Changing a nanobody against lysozyme

The surface this nanobody covers is a patch of helices and loops on a lysozyme from Enterobacteriaceae, where hydrophobic side chains lie among polar and charged ones. Every structure and binding effect here is a model's prediction, and experiments might show something different.

The target sequence: MQISNNGIALIKRFEGCRLTAYPDPGTGGDPWTIGYGWTGKVDGKPIKPGMKIDDATADRLLRTGVVSFDQAVSKMLKVSVTQNQYDALVSLAYNIGTRALSTSTLMKKLNAGDVKGKRRLSTVWQILIFLRG

The starting nanobody: QVQLVESGGGLVQPRGSLRLSCAASGFDFSSFLFSWYRQAPGKEREMVSTISSKTGKPNYSDSVKGRFTISRDNAKNTVYLHMNSLKPEDTAVYYCNALNEALSPWGQGTQVTVSS

The predicted pose of the binder on its target:
């Protein structure tokens, strides 16, 4: 499966977009962030204070950056899910990281076919839909 | 496993303020997606607010937007819900949860009562 355009929209809503680089709220420094939660390089350059991008660049960074998360979720998922559930998993992976998702109780229960795992995934989807308004 | 303990509830007059705390213990606090929920008597539990682990972006339900503020302090492993302009409709038990470990039992919560 691949993330849909609805999945991209969910990530955009949940993370928000900032066009000027900002420091991590928890540390007051690294990792510097821009766009939709992007912490990697921007056109080969590290993010630093004062860096600015436009909306088109922010969208490109997200769509390019999500590919690795999309591939990781596709690989770690061992059961059938709906497109909405898949998009929610990729959104969660983008938020918490692929390692945290792969070792999560959510993923373990989901791959075991556990009803609680599917119920929790529906909860993640409901949270993301809830925040759209 | 992650353990979450809510505190800071109490009885408050309308238009009053409270700060709720959610103390977390466990592995890697910074990688968890935290949310506040509430449940009034006879109603279903509803999400109130969440905070992105990646960007720190707060998100709110329409019923609390502009009155409540969620924040996190990674140094103290704590998530806060600052509640201002409280209304009788805000009366509920408030719970926090980490969504990536959401199969853990809900905590006891903390009671918030806004007198009429």
């Amino acid at each position: 499966m691949q993330i849909s355009n609805n999945g991209i929209a969910l990530i955009k809503r949940f993370e928000g977009c900032r066009l000027t680089a900002y420091p991590d709220p928890g540390t007051g420094g690294d990792p510097w962030t821009i766009g939709y939660g992007w912490t990697g390089k921007v056109d080969g350059k590290p993010i630093k204070p004062g860096m600015k991008i436009d909306d088109a660049t922010a969208d490109r960074l997200l769509r390019t950056g999500v590919v690795s998360f999309d591939q990781a979720v596709s690989k770690m998922l061992k059961v059938s899910v709906t497109q909405n559930q898949y998009d929610a998993l990729v959104s969660l992976a983008y938020n918490i990281g692929t390692r945290a998702l792969s070792t999560s109780t959510l993923m373990k229960k989901l791959n075991a076919g556990d009803v609680k795992g599917k119920r929790r995934l529906s909860t993640v989807w409901q949270i993301l839909i809830f925040l759209r308004g | 496993q992650v353990q979450l303990v809510e505190s800071g509830g109490g009885l408050v007059q309308p238009r009053g303020s409270l700060r709720l705390s959610c103390a977390a213990s466990g592995f890697d606090f910074s990688s968890f997606l935290f949310s506040w929920y509430r449940q009034a008597p006879g109603k279903e539990r509803e999400m109130v607010s969440t905070i992105s682990s990646k960007t720190g972006k707060p998100n709110y339900s329409d019923s609390v937007k502009g009155r409540f503020t969620i924040s996190r302090d990674n140094a103290k492993n704590t998530v806060y819900l600052h509640m201002n302009s409280l209304k009788p409709e805000d009366t509920a038990v408030y719970y926090c949860n980490a969504l990536n470990e959401a199969l853990s039992p809900w905590g006891q919560g903390t009671q918030v009562t806004v007198s009429s």

Residues are numbered sequentially along each chain, not by an antibody scheme. All changes are in the nanobody, and each mutant is made from the running best and compared with it.

What does A102→T do in CDR3? It is predicted to improve binding and becomes the running best. The new threonine keeps alanine's backbone hydrogen bond to target R120 but no longer rests against that residue, while nanobody L33 gains contact with target L92. These small shifts do not clearly explain the gain.

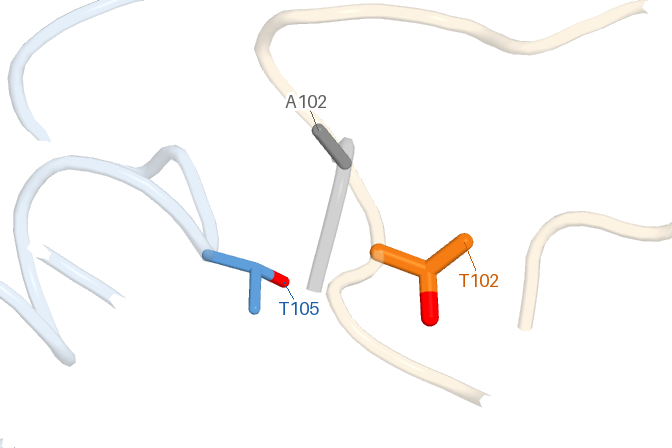
A102→T near target T105, with the old binder laid onto the new pose, the old side chain gray, the new one orange and target residues blue. Here and below, any dashes link polar atoms that lie close in one sampled model; the text counts only contacts that most of the models share.

What if the neighboring acid is shortened, with E101→D? The modelled interaction gets much weaker, and the change is dropped. Glutamate hydrogen-bonds to target T105, whereas aspartate holds it only backbone to backbone. Nanobody L33, T50 and N100 also lose packing, so the shorter reach may shift the fit of this design.

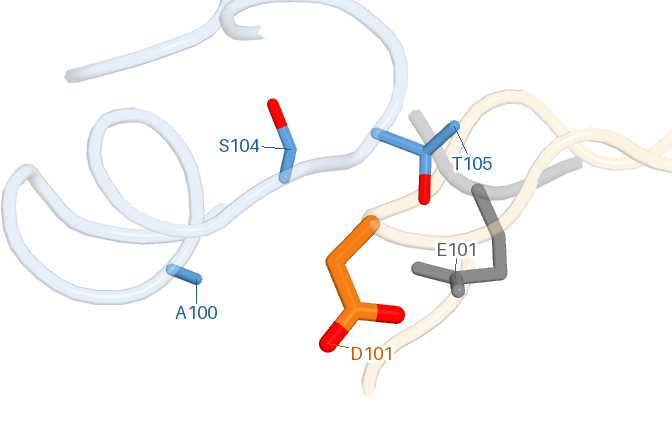
E101→D beside target A100, S104 and T105.

How does L33→S fare in CDR1? This mutant is far less likely to bind, by the model, and is set aside. Leucine lies against target F14 and L92; with serine, no reliable pose emerges. At this stage the design may depend on that hydrophobic contact.

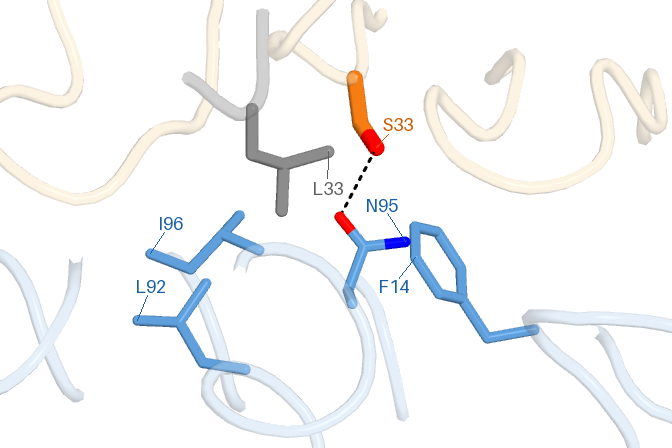
L33→S with target F14, L92, N95 and I96.

What happens when CDR2 takes S52→T, S53→Y and T55→D together? Predicted affinity is much lower, so none is kept. The original small hydroxyl residues hydrogen-bond to target E15 and N95, and the mutant cannot be placed with confidence. Added bulk, or an acid beside E15, could disrupt that network, but the changes cannot be judged separately.

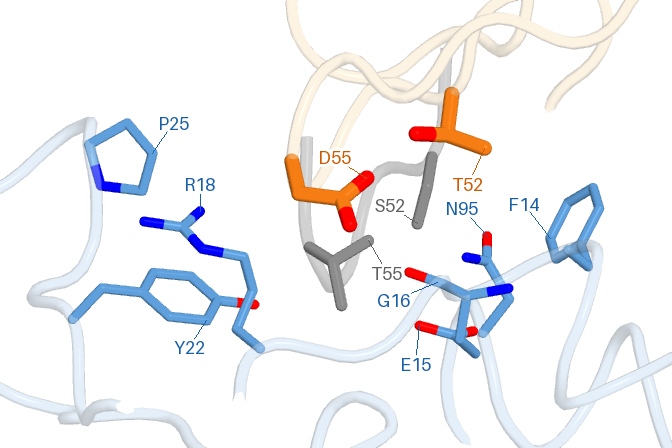
T55→D and S52→T among target F14, E15, R18 and N95.

What comes of T50→L, also in CDR2? It is predicted to destabilize the complex, and the running best stands. Leucine adds target I127 and F130 to threonine's partners, F14 and L131. However, nanobody L33 and N100 lose packing, and E101 loses its hydrogen bond to target T105. The local gain seems to cost more elsewhere.

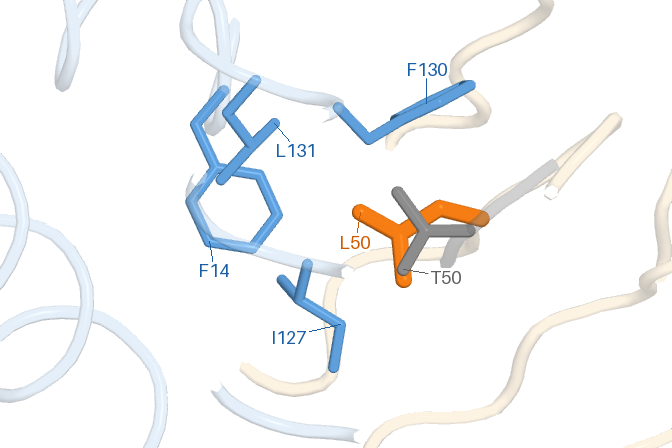
T50→L with target F14, I127, F130 and L131.

And if T50→L, K57→W and E101→D arrive together? The modelled interaction gets stronger, and all three are carried forward. L50 sits against target F14, F130 and L131. In CDR2, W57 gives up lysine's hydrogen bond to the target R13 backbone but extends its packing from E15 and G16 to R18. D101 now contacts target S104 and L106 and hydrogen-bonds to the backbone of T105 and L106. Two of these changes fared poorly alone, so context matters, though this mutant does not tell us how to divide the credit.

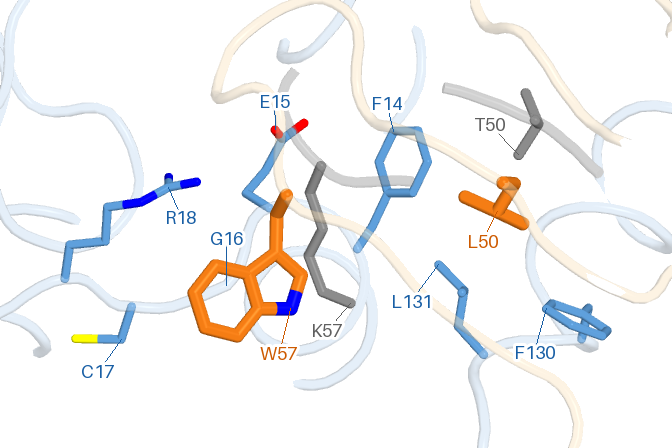
K57→W and T50→L with target F14, E15, G16, R18, F130 and L131.

Where does W57→T lead? Predicted affinity is lower, so tryptophan stays. Threonine touches target E15 and hydrogen-bonds to its backbone, but misses G16 and R18, and nanobody T55 loses its backbone hydrogen bond to R18. A small side chain apparently cannot cover this loop as the broad ring does.

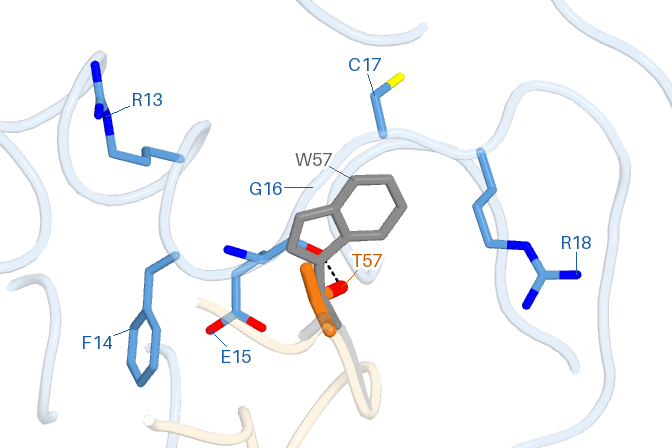
W57→T beside the target stretch from R13 to R18.

What follows from removing a CDR2 side chain, with S52→G? The change is predicted to impair binding and is discarded. Serine touches target F14 and hydrogen-bonds to E15 and N95, while glycine only grazes N95. New CDR3 contacts with target T105 seem not to repay the loss of that bridging hydroxyl.

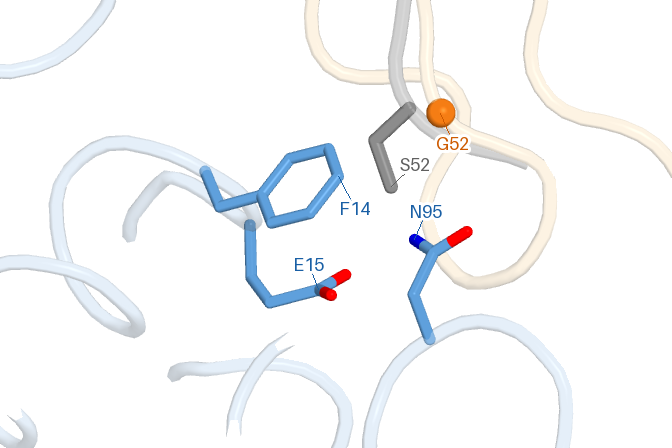
S52→G with target F14, E15 and N95.

What does L33→S do in the present design? The mutant is more likely to bind, by the model, and becomes the running best. Here leucine packs only against target F14, having already lost L92, and serine just brushes F14 and N95. Nanobody S30 gains contact with target G26, while S53 and S61 give up contacts. Perhaps the three changes adopted since the earlier attempt make leucine dispensable, but the contacts leave the gain itself unexplained.

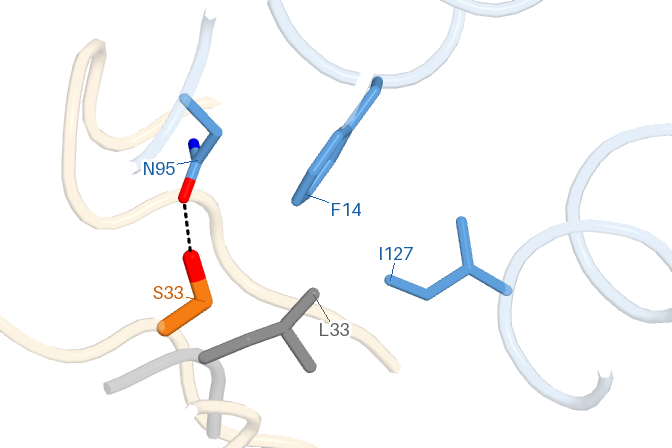
L33→S near target F14, N95 and I127.

How about W57→K with L99→F and L103→F in CDR3? Together they are predicted to destabilize the complex severely, and all are dropped. No dependable pose is found. W57 covered target E15, G16 and R18, whereas L99 only skimmed T123 and I127, and L103 had no lasting partner. Losing the tryptophan or crowding CDR3 with rings could each contribute.

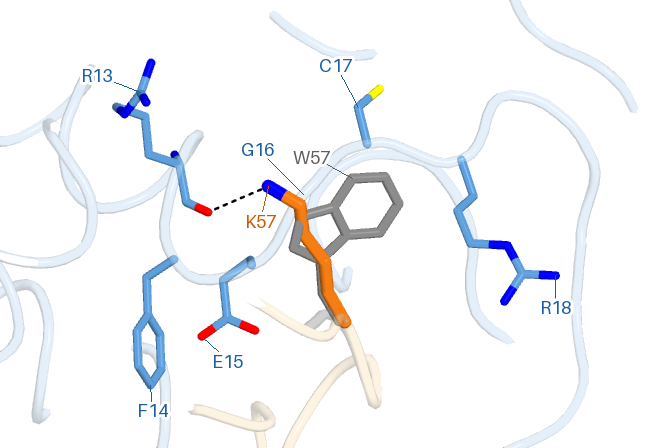
W57→K beside target residues R13 through R18.

What happens when CDR2 gains a side chain, with G56→S? Predicted affinity is higher, and the change joins the running best. Glycine hardly reaches target R18 and P25, but serine settles against P25, plausibly filling a small gap. Nanobody T102 also gains a backbone hydrogen bond to target T123, while S30 leaves G26.

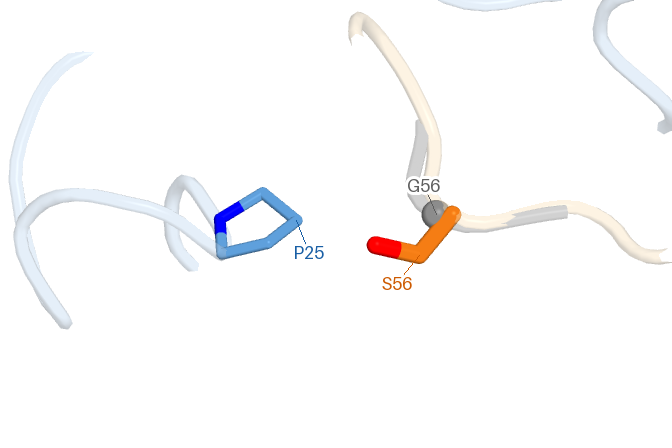
G56→S next to target P25.

What about a different aromatic residue, with W57→F? The modelled interaction gets weaker, and tryptophan is retained. Phenylalanine still covers target E15 and G16 but falls short of R18, and nanobody L99 loses contact with target T123. As with threonine, reaching R18 looks important, and the larger indole ring manages it.

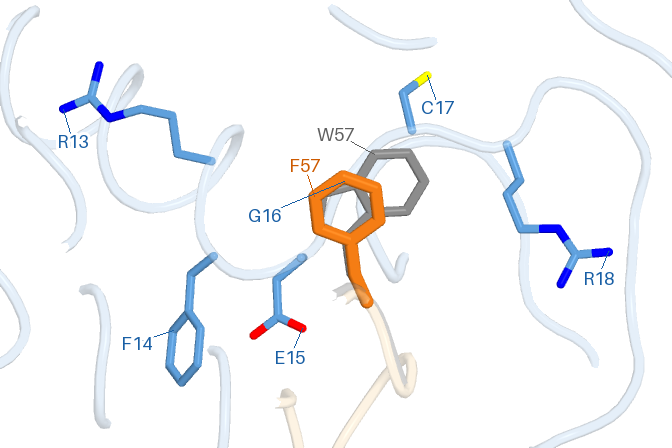
W57→F with target E15, G16, R18 and their neighbors.

What is the effect of K54→S and N59→T in CDR2, plus N100→I in CDR3? The trio is predicted to impair binding greatly and is not adopted. K54 lay along target E15, G37, Y94 and N95, hydrogen-bonding to the G37 backbone. N59 bonded to the target R13 backbone and touched L131, and N100 made a backbone hydrogen bond to T123. The mutant has no trustworthy pose, so we cannot tell which change matters most.

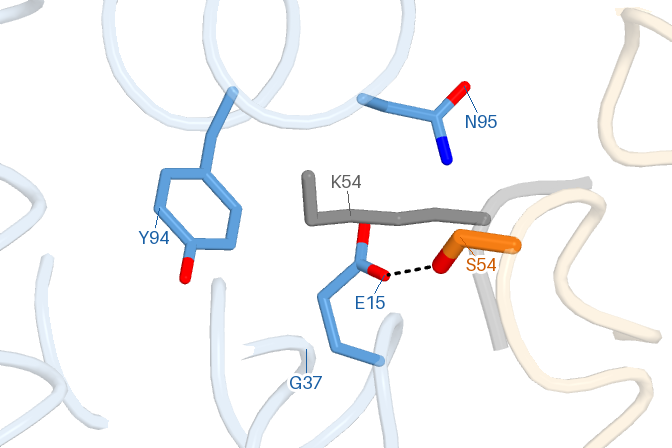
K54→S with target E15, G37, Y94 and N95.

How does a charge fare in place of the ring, with W57→E? By the model, this mutant is much less likely to bind, and it is rejected. No convincing pose remains. Glutamate might have paired with target R18, but it removes the broad packing surface and brings a negative charge near target E15, which may repel it.

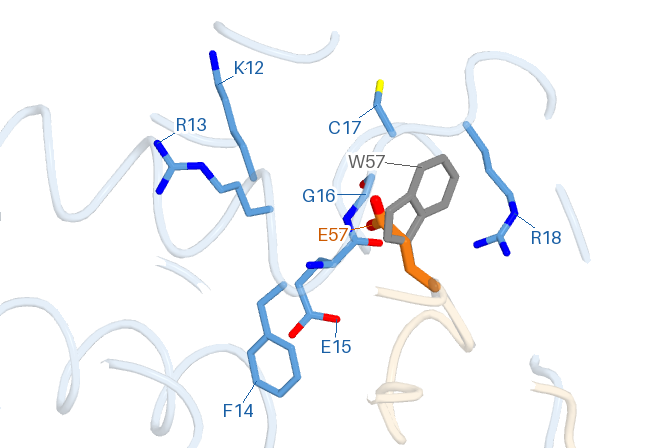
W57→E, laid onto the earlier design's pose, beside target residues K12 through R18.

What does T102→L bring to CDR3? Predicted affinity is lower, so threonine remains. Leucine packs against target L106 and T123 but lacks threonine's backbone hydrogen bond to T123. Nanobody S33 gains a hydrogen bond to target N95, yet K54 loses its hold on G37 and N95, and D101 its packing on L106. The extra bulk may displace these neighbors and distant anchors alike.

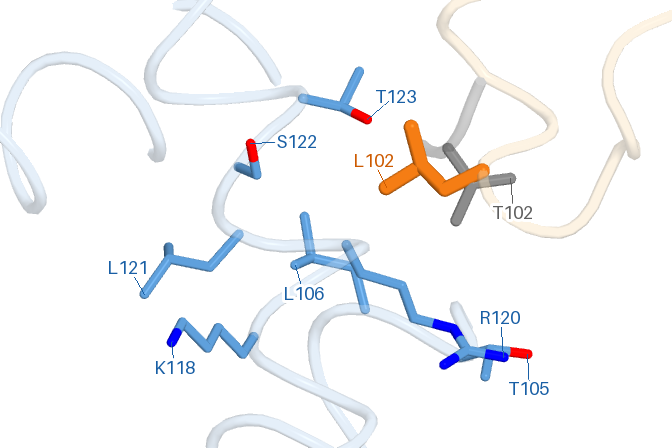
T102→L among target T105, L106, R120 and T123.

And what of T55→H in CDR2? It is predicted to destabilize the complex strongly and is not kept. Threonine packs against target E15, hydrogen-bonds to its side chain and backbone, and makes a backbone bond to R18. With histidine the model finds no settled pose, suggesting that a ring does not fit this tight polar site.

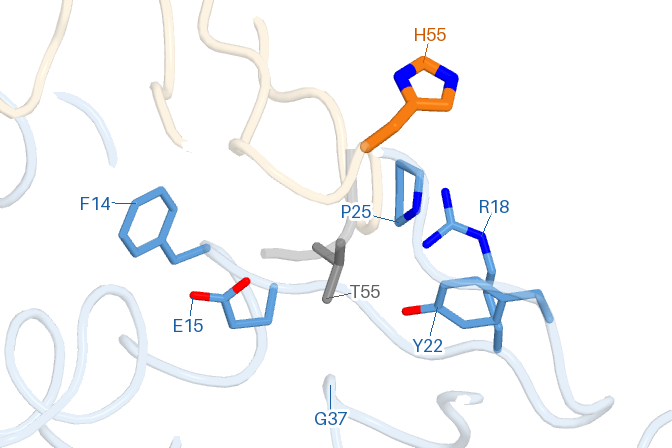
T55→H, laid onto the earlier design's pose, near target E15, R18, Y22 and P25.

The overall best carries L33→S, T50→L, G56→S, K57→W, E101→D and A102→T. It is predicted to bind far better than the starting nanobody, with a confidently modelled interface.

Its sequence: QVQLVESGGGLVQPRGSLRLSCAASGFDFSSFSFSWYRQAPGKEREMVSLISSKTSWPNYSDSVKGRFTISRDNAKNTVYLHMNSLKPEDTAVYYCNALNDTLSPWGQGTQVTVSS

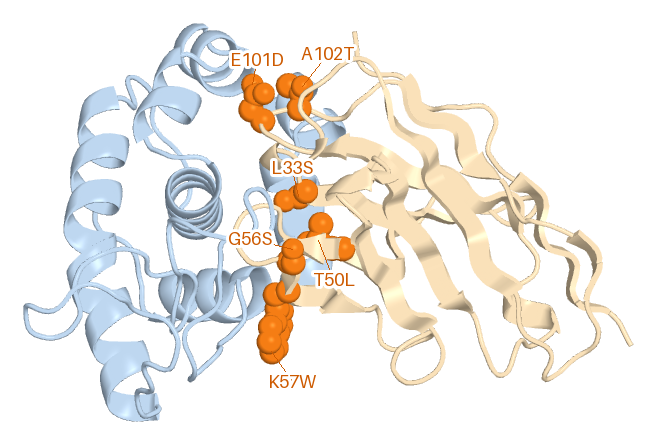
The whole final complex, with the target pale blue, the nanobody pale orange and the side chains that differ from the start as orange spheres.

So what does this target want from a binder? The predictions favor an interface carried largely by CDR2. Small hydroxyl side chains at nanobody positions 52, 53 and 55 hydrogen-bond to target E15 and N95, the long K54 reaches G37 and Y94, and N59 holds the R13 backbone. Serine at 56 meets target P25, and tryptophan at 57 spans E15, G16 and R18. Hydrophobic M47 and L50 cover target F130, with L50 also on F14. In CDR3, D101 holds the target backbone at T105 and L106, while N100 and the compact T102 bond through their backbones to T123.

The predictions argue against glycine at nanobody position 52, histidine at 55, smaller or acidic residues at 57, and leucine at 102. They favor S33, L50 and D101 only in context, since each lowers predicted affinity when introduced alone into an earlier design.